Interviewer: The target is the Brix domain of ribosome production factor 1 from Saccharomyces cerevisiae: PKIFLTTNVNAKKSAYEFANILIEILPNVTFVKRKFGYKLKEISDICIKRNFTDIVIINEDKKKVTGLTFIHLPEGPTFYFKLSSFVEVKKIVGHGRPTSHIPELILNNFQTRLGQTVGRLFQSILPQNPDIEGRQVITLHNQRDYIFFRRHRYVFKDNERVGLQELGPQFTLKLKRLQRGIKE

The starting nanobody, numbered sequentially like the target, is: EVQLVESGGGLVQPGGSLTLSCAASGFLRSILVSAWYRQAPGKKRELVAGIIFKSLTPYADSVKGRFTISRDNAKNSVYLQMNSLRAEDTAVYYCAAQDFLGPRPGDFTYWGQGTLVTVSS

Predicted structure:
Amino acid sequence: PKIFLTTNVNAKKSAYEFANILIEILPNVTFVKRKFGYKLKEISDICIKRNFTDIVIINEDKKKVTGLTFIHLPEGPTFYFKLSSFVEVKKIVGHGRPTSHIPELILNNFQTRLGQTVGRLFQSILPQNPDIEGRQVITLHNQRDYIFFRRHRYVFKDNERVGLQELGPQFTLKLKRLQRGIKE
Amino acid sequence: EVQLVESGGGLVQPGGSLTLSCAASGFLRSILVSAWYRQAPGKKRELVAGIIFKSLTPYADSVKGRFTISRDNAKNSVYLQMNSLRAEDTAVYYCAAQDFLGPRPGDFTYWGQGTLVTVSS
Repeated sequence: PKIFLTTNVNAKKSAYEFANILIEILPNVTFVKRKFGYKLKEISDICIKRNFTDIVIINEDKKKVTGLTFIHLPEGPTFYFKLSSFVEVKKIVGHGRPTSHIPELILNNFQTRLGQTVGRLFQSILPQNPDIEGRQVITLHNQRDYIFFRRHRYVFKDNERVGLQELGPQFTLKLKRLQRGIKE
Repeated sequence: EVQLVESGGGLVQPGGSLTLSCAASGFLRSILVSAWYRQAPGKKRELVAGIIFKSLTPYADSVKGRFTISRDNAKNSVYLQMNSLRAEDTAVYYCAAQDFLGPRPGDFTYWGQGTLVTVSS
């Protein structure tokens, strides 16, 4: 994929901090600050001409990231997720440090027709070719339409210990809108 | 609350086989890491086998080739097939799990109460 990442108009520091996280996680990302005066259709048309496959928009309100919009180009669909329960990496006790290895993707409990549609979105935009030796995993767990995001490294020490070390961040997504087109 | 329950322990002769089961109940929906540990009298608890979803299955050197860990996600269960048992395998065997929703790094969140395996003539 070739991903265009931006924010809502007049986004504040929290949106840009979240953008840095997405740049780390998503493949082939171009981040561009949102400028006033450009409507989503105009941005979409430019992205299509530049061969972008997807647009991701970070929605921020009252200094908090509140949502993510995923637009599949050239003609949709568009997914809007409400984002909640964000925990930044430094607040996670005992967290590890991520490496540049491409993580494995694990999608749990995306079995329904809608779940399969959402699962295909995440499979299409998250890394497809993992570096197994990095032992990093991104997990998306769907429970009652809440999708919990976690990132871990699995750990083995001399065949005495096995487990997961959290790399962060943590957040929760809930699908609020799915539409066929690109319309805002 | 999540509970892990081991079963399948018992008395077996050297060279015999046993299958241990570990069933998870409660709200544990996504077990990412499961492991079997054992503790013989007077010894430290040691890792026997681990399983990470779609990844490596590490085994202690003393059990390689004899023990096999497996998972049945539909039954929310983990198994340890123990073959060619030896007297040194006598121990209480504990099931452990770390779920996706726990924020805890590095250590297992849940432990079972154990099942005794005795290997003797």

Designer: Every structure and every effect on binding discussed here comes from computation rather than experiment.

Interviewer: With G106M in CDR3, would the binder hold the target more firmly?

Designer: No, about as firmly as before, by prediction. Neither the glycine nor the methionine version settles into a reliable pose, so there are no contacts to interpret. The starting design remains the incumbent.

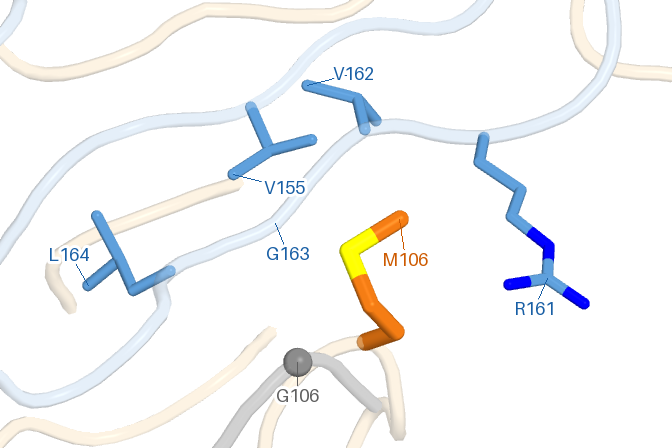
G106M, with the old side chain in gray, the new one in orange, and target residues V155 and R161 to L164 in blue. These views use one predicted model apiece and draw its polar contacts as dashes; the text counts only contacts that most of the models share.

Interviewer: What is your best estimate for I52F in CDR2: does it strengthen, weaken or preserve binding?

Designer: It strengthens it slightly, by this estimate. The isoleucine version has no dependable placement, whereas F52 rests against the target's Y154 and V162. An aromatic ring plausibly suits these strand residues, which offer another ring and a nonpolar side chain. This candidate becomes the incumbent.

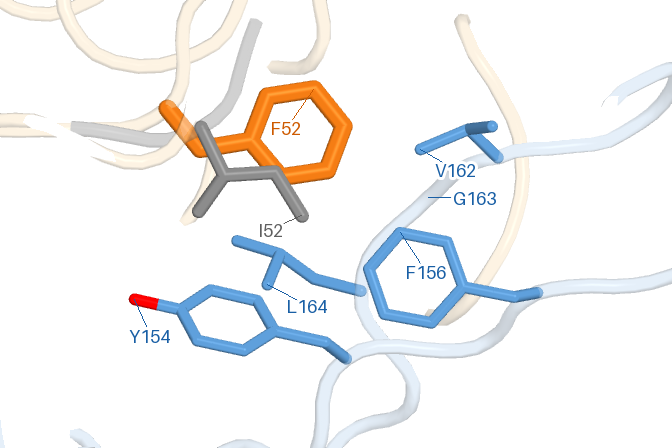
I52F beside target residues Y154, F156 and V162.

Interviewer: True or false: the candidate with V33M in CDR1 and the incumbent bind about equally?

Designer: False; the candidate is predicted to bind worse. V33 sits against the target's L164, and with methionine the binder can no longer be placed reliably. The longer side chain may not fit where a compact one does. Valine stays.

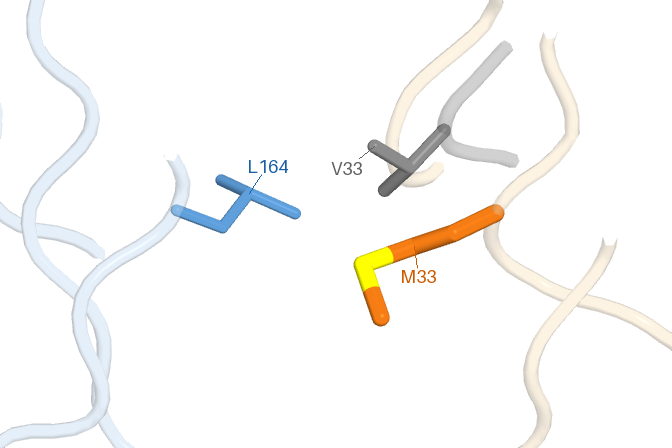
V33M beside target residue L164.

Interviewer: Would Q98K in CDR3 give a firmer hold?

Designer: No, the predicted hold is about the same. Q98 touches the target's L164 and hydrogen-bonds to its backbone. Lysine trades a neutral amide for a positive charge, but its pose is too uncertain to show what becomes of that bond. The incumbent keeps glutamine.

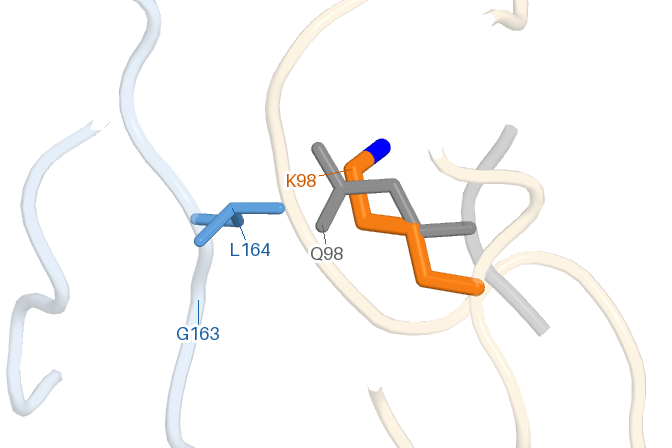
Q98K with target residues G163 and L164.

Interviewer: Does P105M in CDR3 strengthen, weaken or preserve binding?

Designer: Preserves it, by this estimate. Proline contacts the target's E166, while methionine lies along G163 through E166. Binder D107 also gains a salt bridge with target K157, though binder Q98 loses its packing against target L164. The broader contact brings no clear advantage, and proline stays.

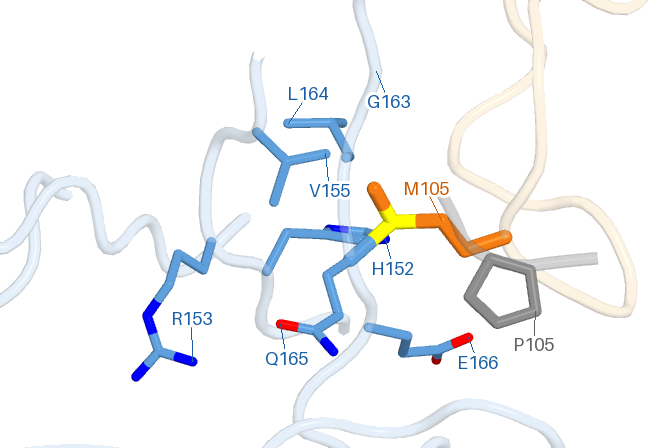
P105M with target residues G163 to E166.

Interviewer: Suppose I claim that the P105W candidate binds about as well as the incumbent. True or false?

Designer: True, as modelled. In place of proline's contact with target E166, tryptophan reaches G94, V155, K157, L164 and Q165, and hydrogen-bonds to the G94 backbone. Binder K54 gains hydrogen bonds too, but binder F100 loses target H141. Gains and losses may cancel, and the replacement is not kept.

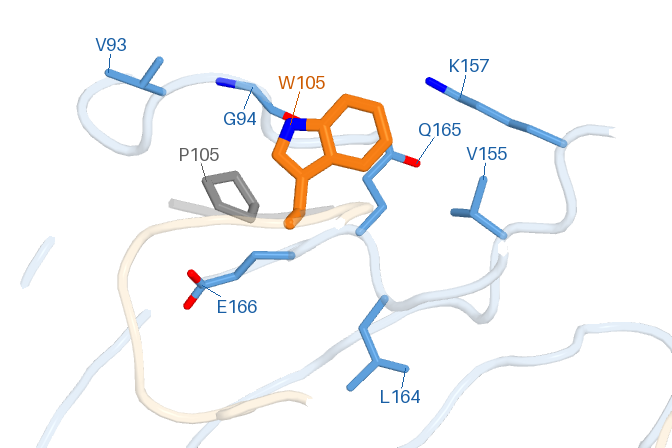
P105W among target residues G94, V155, K157, L164 and Q165.

Interviewer: Would the binder grip more tightly with G106R?

Designer: No, about as tightly, in the prediction. Arginine retains glycine's backbone-to-backbone hydrogen bond with target L164, adds one to the backbone of target G94, and touches Q165. It also brings a positive charge near the target's K157, which could offset those additions. The incumbent stands.

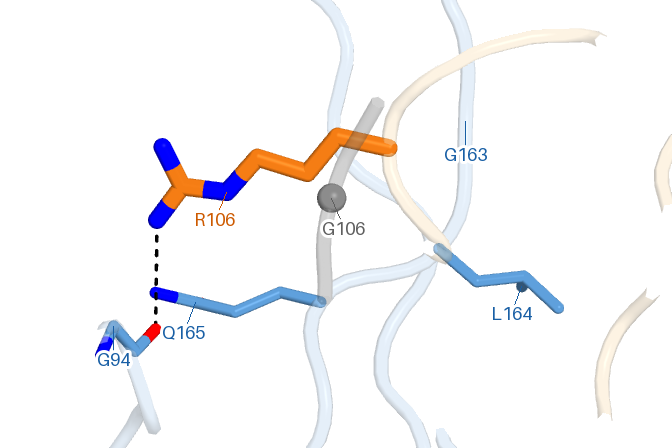
G106R with target residues G94, L164 and Q165.

Interviewer: And your estimate for G106Y: stronger, weaker or preserved binding?

Designer: Preserved, by this estimate. Tyrosine lies against the target's G94, K157 and Q165, hydrogen-bonding to Q165 and the G94 backbone. Glycine's backbone bond with target L164 disappears, so this looks like an exchange of comparable interactions. Glycine stays.

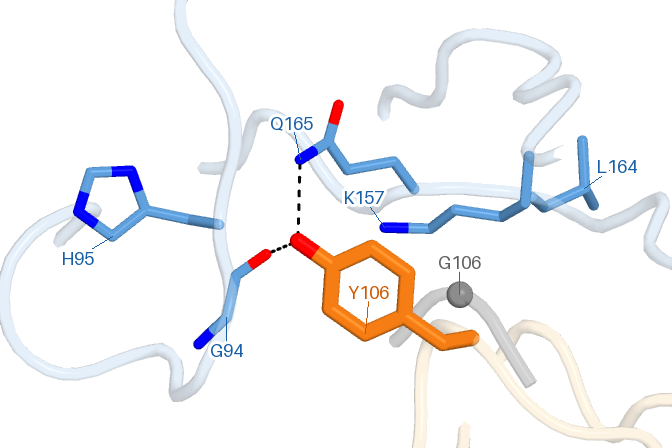
G106Y with target residues G94, K157, L164 and Q165.

Interviewer: True or false: L101F in CDR3 leaves binding about equal?

Designer: False; computed binding is worse. L101 nestles against the target's F148 and R150, while the phenylalanine candidate has no trustworthy pose. Both side chains are hydrophobic, so the larger, flat ring may simply be a poorer shape here. Leucine is retained.

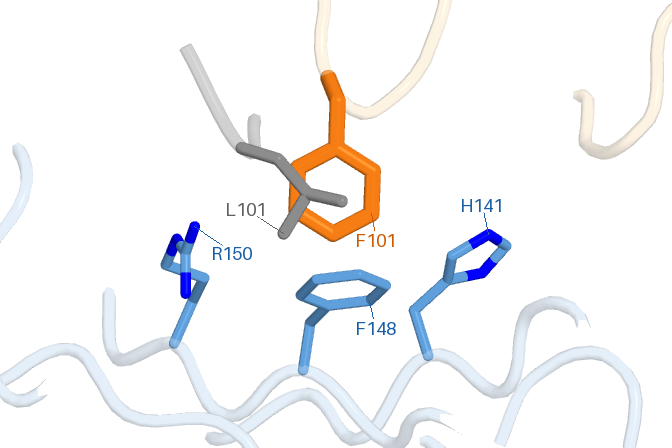
L101F near target residues H141, F148 and R150.

Interviewer: Would R29Q in CDR1 make the binder hold on more firmly?

Designer: No, it is expected to hold about as firmly. R29 leans on the target's H141. Glutamine removes the charge while staying polar, but the resulting complex is too uncertain for its contacts to explain the tie. The incumbent is unchanged.

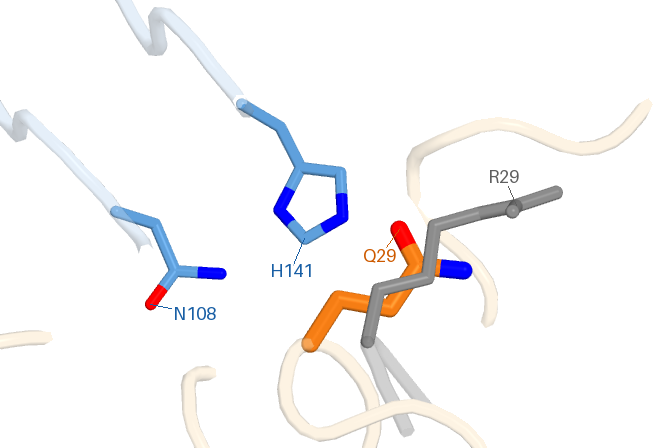
R29Q near target residues N108 and H141.

Interviewer: Do you expect F52Y to strengthen, weaken or preserve binding?

Designer: To preserve it, on this prediction. Tyrosine adds a hydroxyl to the ring that meets the target's Y154 and V162. No convincing pose emerges, so I cannot say where that hydroxyl goes. Phenylalanine carries forward.

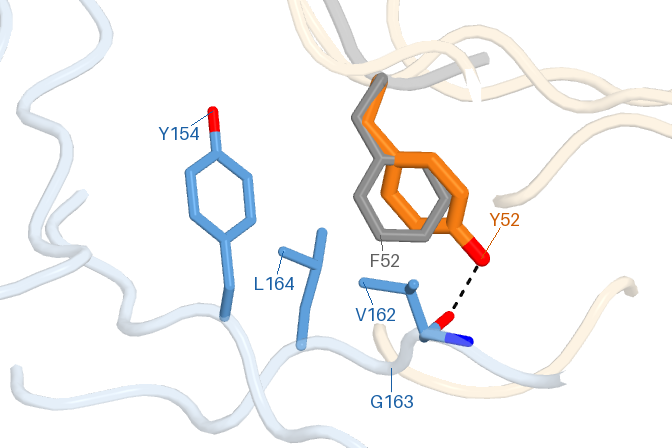
F52Y with target residues Y154 and V162 to L164.

Interviewer: My claim is that the V33Y candidate and the incumbent bind about equally. Is that true?

Designer: It is false; the candidate binds worse in the model. Valine's contact with target L164 gives way to an unresolved arrangement. As with methionine, excess size is a reasonable suspicion, and V33 remains.

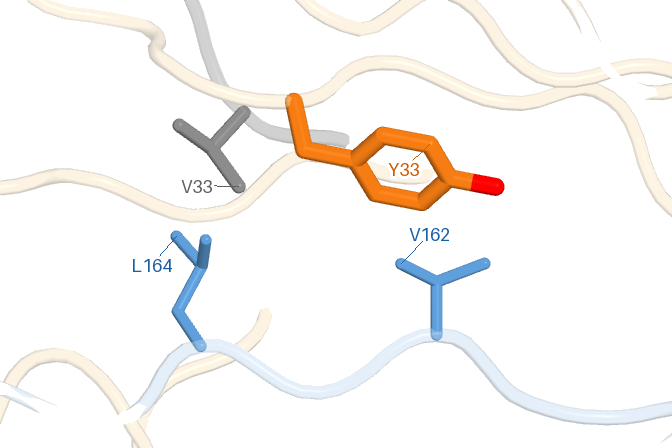
V33Y beside target residues V162 and L164.

Interviewer: Would V33W hold the target more firmly?

Designer: No, less firmly, by prediction. Tryptophan puts a still larger side chain where valine meets target L164, and again the binder has no reliable placement. Extra hydrophobic surface probably cannot help without room to accommodate it. Valine is kept.

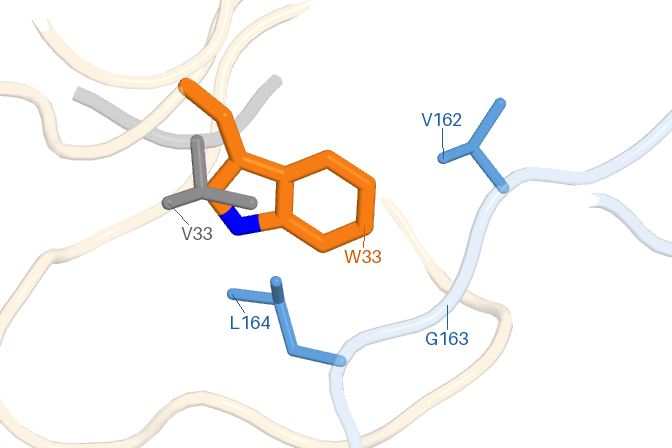
V33W beside target residues V162, G163 and L164.

Interviewer: What is your estimate for R29L: does it strengthen, weaken or preserve binding?

Designer: Strengthens, by this estimate. Leucine touches the target's H141, as arginine does, but its neighbours gain: binder S30 meets and hydrogen-bonds to target N108, and binder L32 reaches target H152. Some CDR2 packing is lost, including that of binder F53 against target Y154 and L164.

Since glutamine makes little difference here, removing the charge seems insufficient. A compact nonpolar side chain may help seat CDR1. This candidate, carrying R29L+I52F, is the new incumbent.

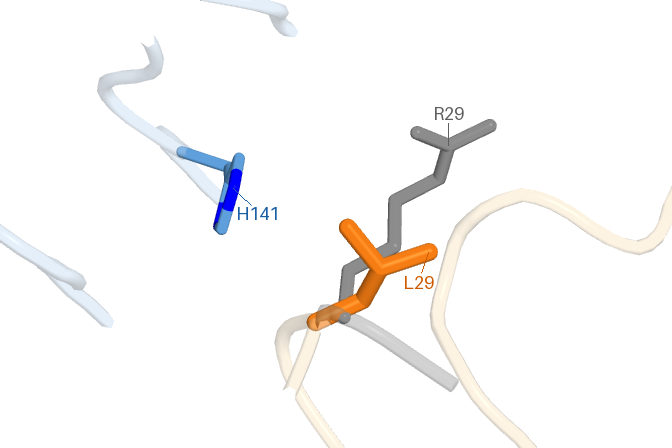
R29L beside target residue H141.

Interviewer: True or false: with F100L in CDR3, binding stays about equal?

Designer: False; predicted binding is worse. F100 spans the target's T139, H141, F148 and R150, whereas leucine keeps only H141. The binder shifts, gaining contacts around target Q143 and R144 but losing those of its S30 with target N108 and its L32 with target H152. The broad ring appears to anchor the pose, and it stays.

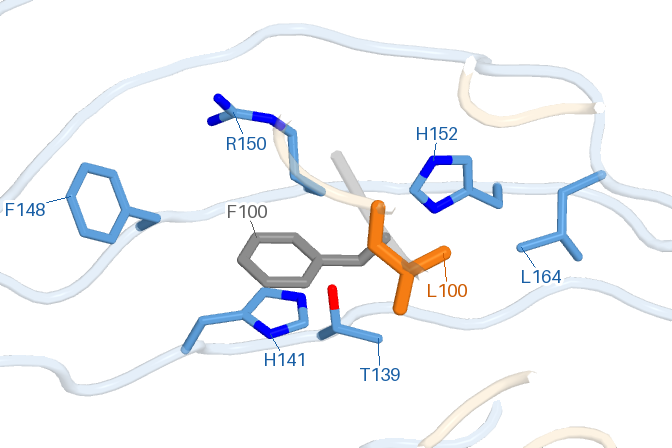
F100L among target residues T139, H141, F148 and R150.

Interviewer: Would R104N, also in CDR3, tighten the hold?

Designer: No, the computed hold is much the same. Arginine has no consistent partner, while asparagine touches target G94 and hydrogen-bonds to the backbones of target V93 and E166. However, binder Q98 loses its bond to the target's L164 backbone, perhaps cancelling the benefit. The replacement is not adopted.

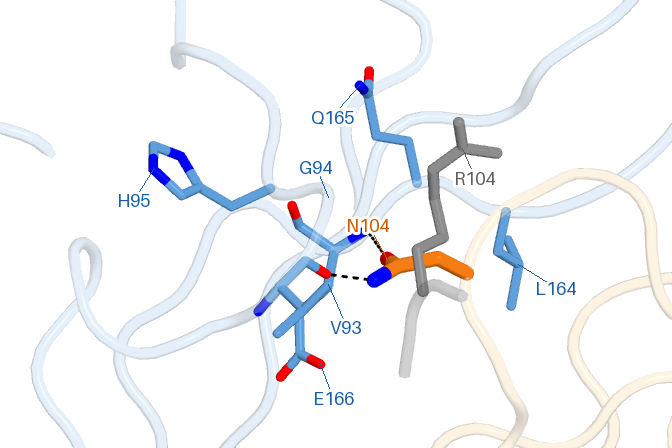
R104N with target residues V93, G94 and E166.

Interviewer: Does K54L in CDR2 strengthen, weaken or preserve binding, as best you can estimate?

Designer: Weakens, by this estimate. Lysine lies against the target's E104; leucine keeps that contact and adds P130. A positive side chain may suit the acidic neighbour better, although no salt bridge is modelled. Binder S30, L32 and L56 also lose packing against target N108, H152 and R135, respectively. Lysine stays.

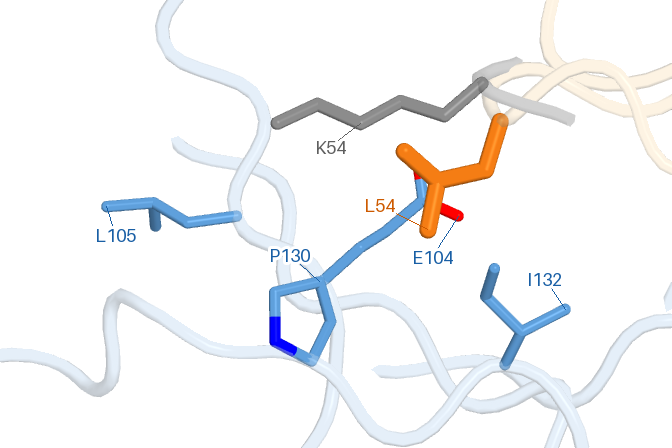
K54L near target residues E104, P130 and I132.

Interviewer: I claim that F53N in CDR2 leaves binding about equal. True or false?

Designer: False; the candidate is predicted to bind better. F53 contacts target I106, and its backbone hydrogen-bonds to target Y154. Asparagine instead meets I132, in a target helix. Elsewhere, the binder's framework Y37 gains a hydrogen bond to the target's V162 backbone, while binder V33 and Q98 give up some packing.

The smaller residue may let the loop settle more comfortably, but the contacts do not fully explain the gain: the same Y37 bond appears with P105M and G106R without a clear benefit. F53N joins the incumbent.

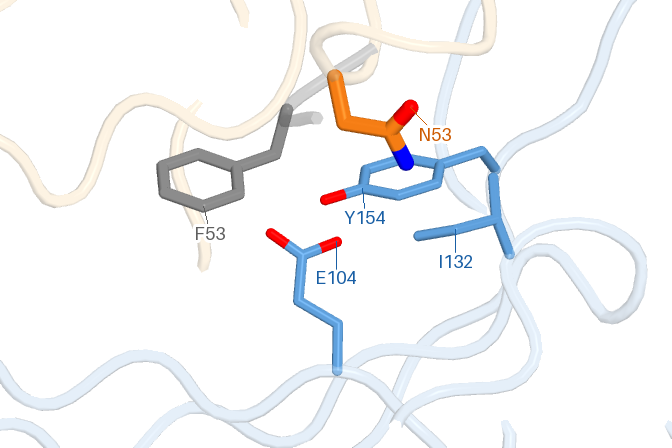
F53N, with the old binder laid onto the new pose, near target residues E104, I132 and Y154.

Interviewer: Would the binder hold more firmly with V33I?

Designer: No, probably less firmly, according to the prediction. In this incumbent, valine contacts the target's Y154, V162 and L164. Isoleucine keeps these and adds G163, but binder S30 loses its hydrogen bonds to target N108 and H141, and binder Y37 loses its bond to target V162. Even one extra carbon may push nearby partners out of alignment. Valine stays.

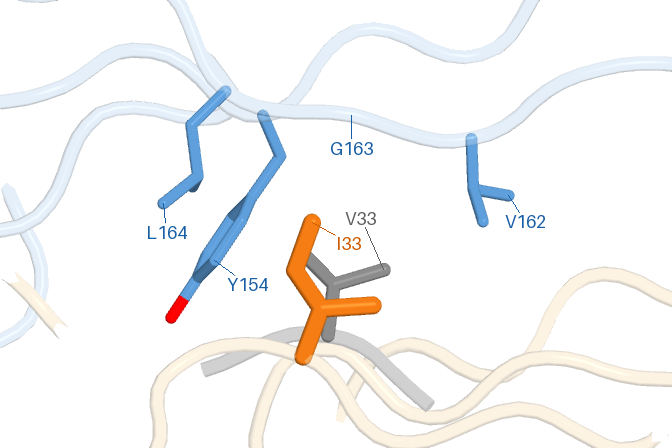
V33I with target residues Y154 and V162 to L164.

Interviewer: Which design comes out best overall?

Designer: The one carrying R29L+I52F+F53N. It is predicted to bind far better than the start, with moderate confidence in its modelled interface. Its sequence is: EVQLVESGGGLVQPGGSLTLSCAASGFLLSILVSAWYRQAPGKKRELVAGIFNKSLTPYADSVKGRFTISRDNAKNSVYLQMNSLRAEDTAVYYCAAQDFLGPRPGDFTYWGQGTLVTVSS

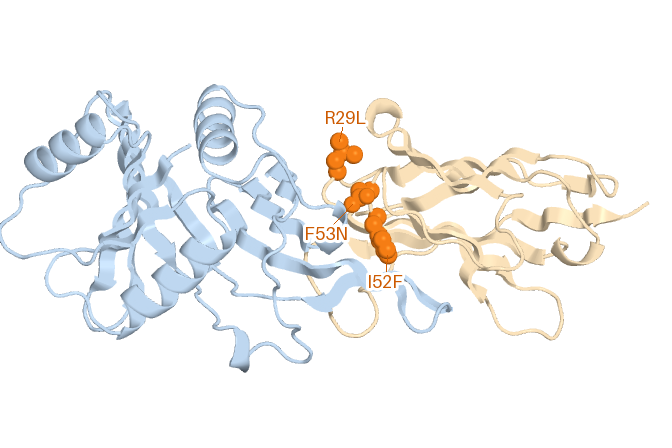
The whole final complex, with the target in pale blue, the binder in pale orange, and side chains that differ from the start as orange spheres.

Interviewer: So what does this target want from a binder?

Designer: The predictions favor closely fitted nonpolar side chains on two patches of its strands. At target Y154, V162 and L164, they favor an aromatic ring at binder position 52 and a small valine at 33, with binder L32, L47 and P58 covering the surroundings, including target H152 and F156. At target T139, H141, F148 and R150, they favor the broad ring of binder F100.

Polar side chains add hydrogen bonds: binder S30 to target N108 and H141, and binder Y37 and Q98 to the target backbone at V162 and L164. The predictions also prefer leucine at binder position 29, asparagine at 53, which joins binder S55 and L56 against target I132, and lysine over leucine at 54.

They argue against enlarging the binder's V33, shrinking F100 to leucine, or swapping L101 for phenylalanine. At binder positions 104 to 106, the replacements tried bring no clear predicted gain even when they add contacts, so a new contact is best judged alongside whatever it disturbs elsewhere.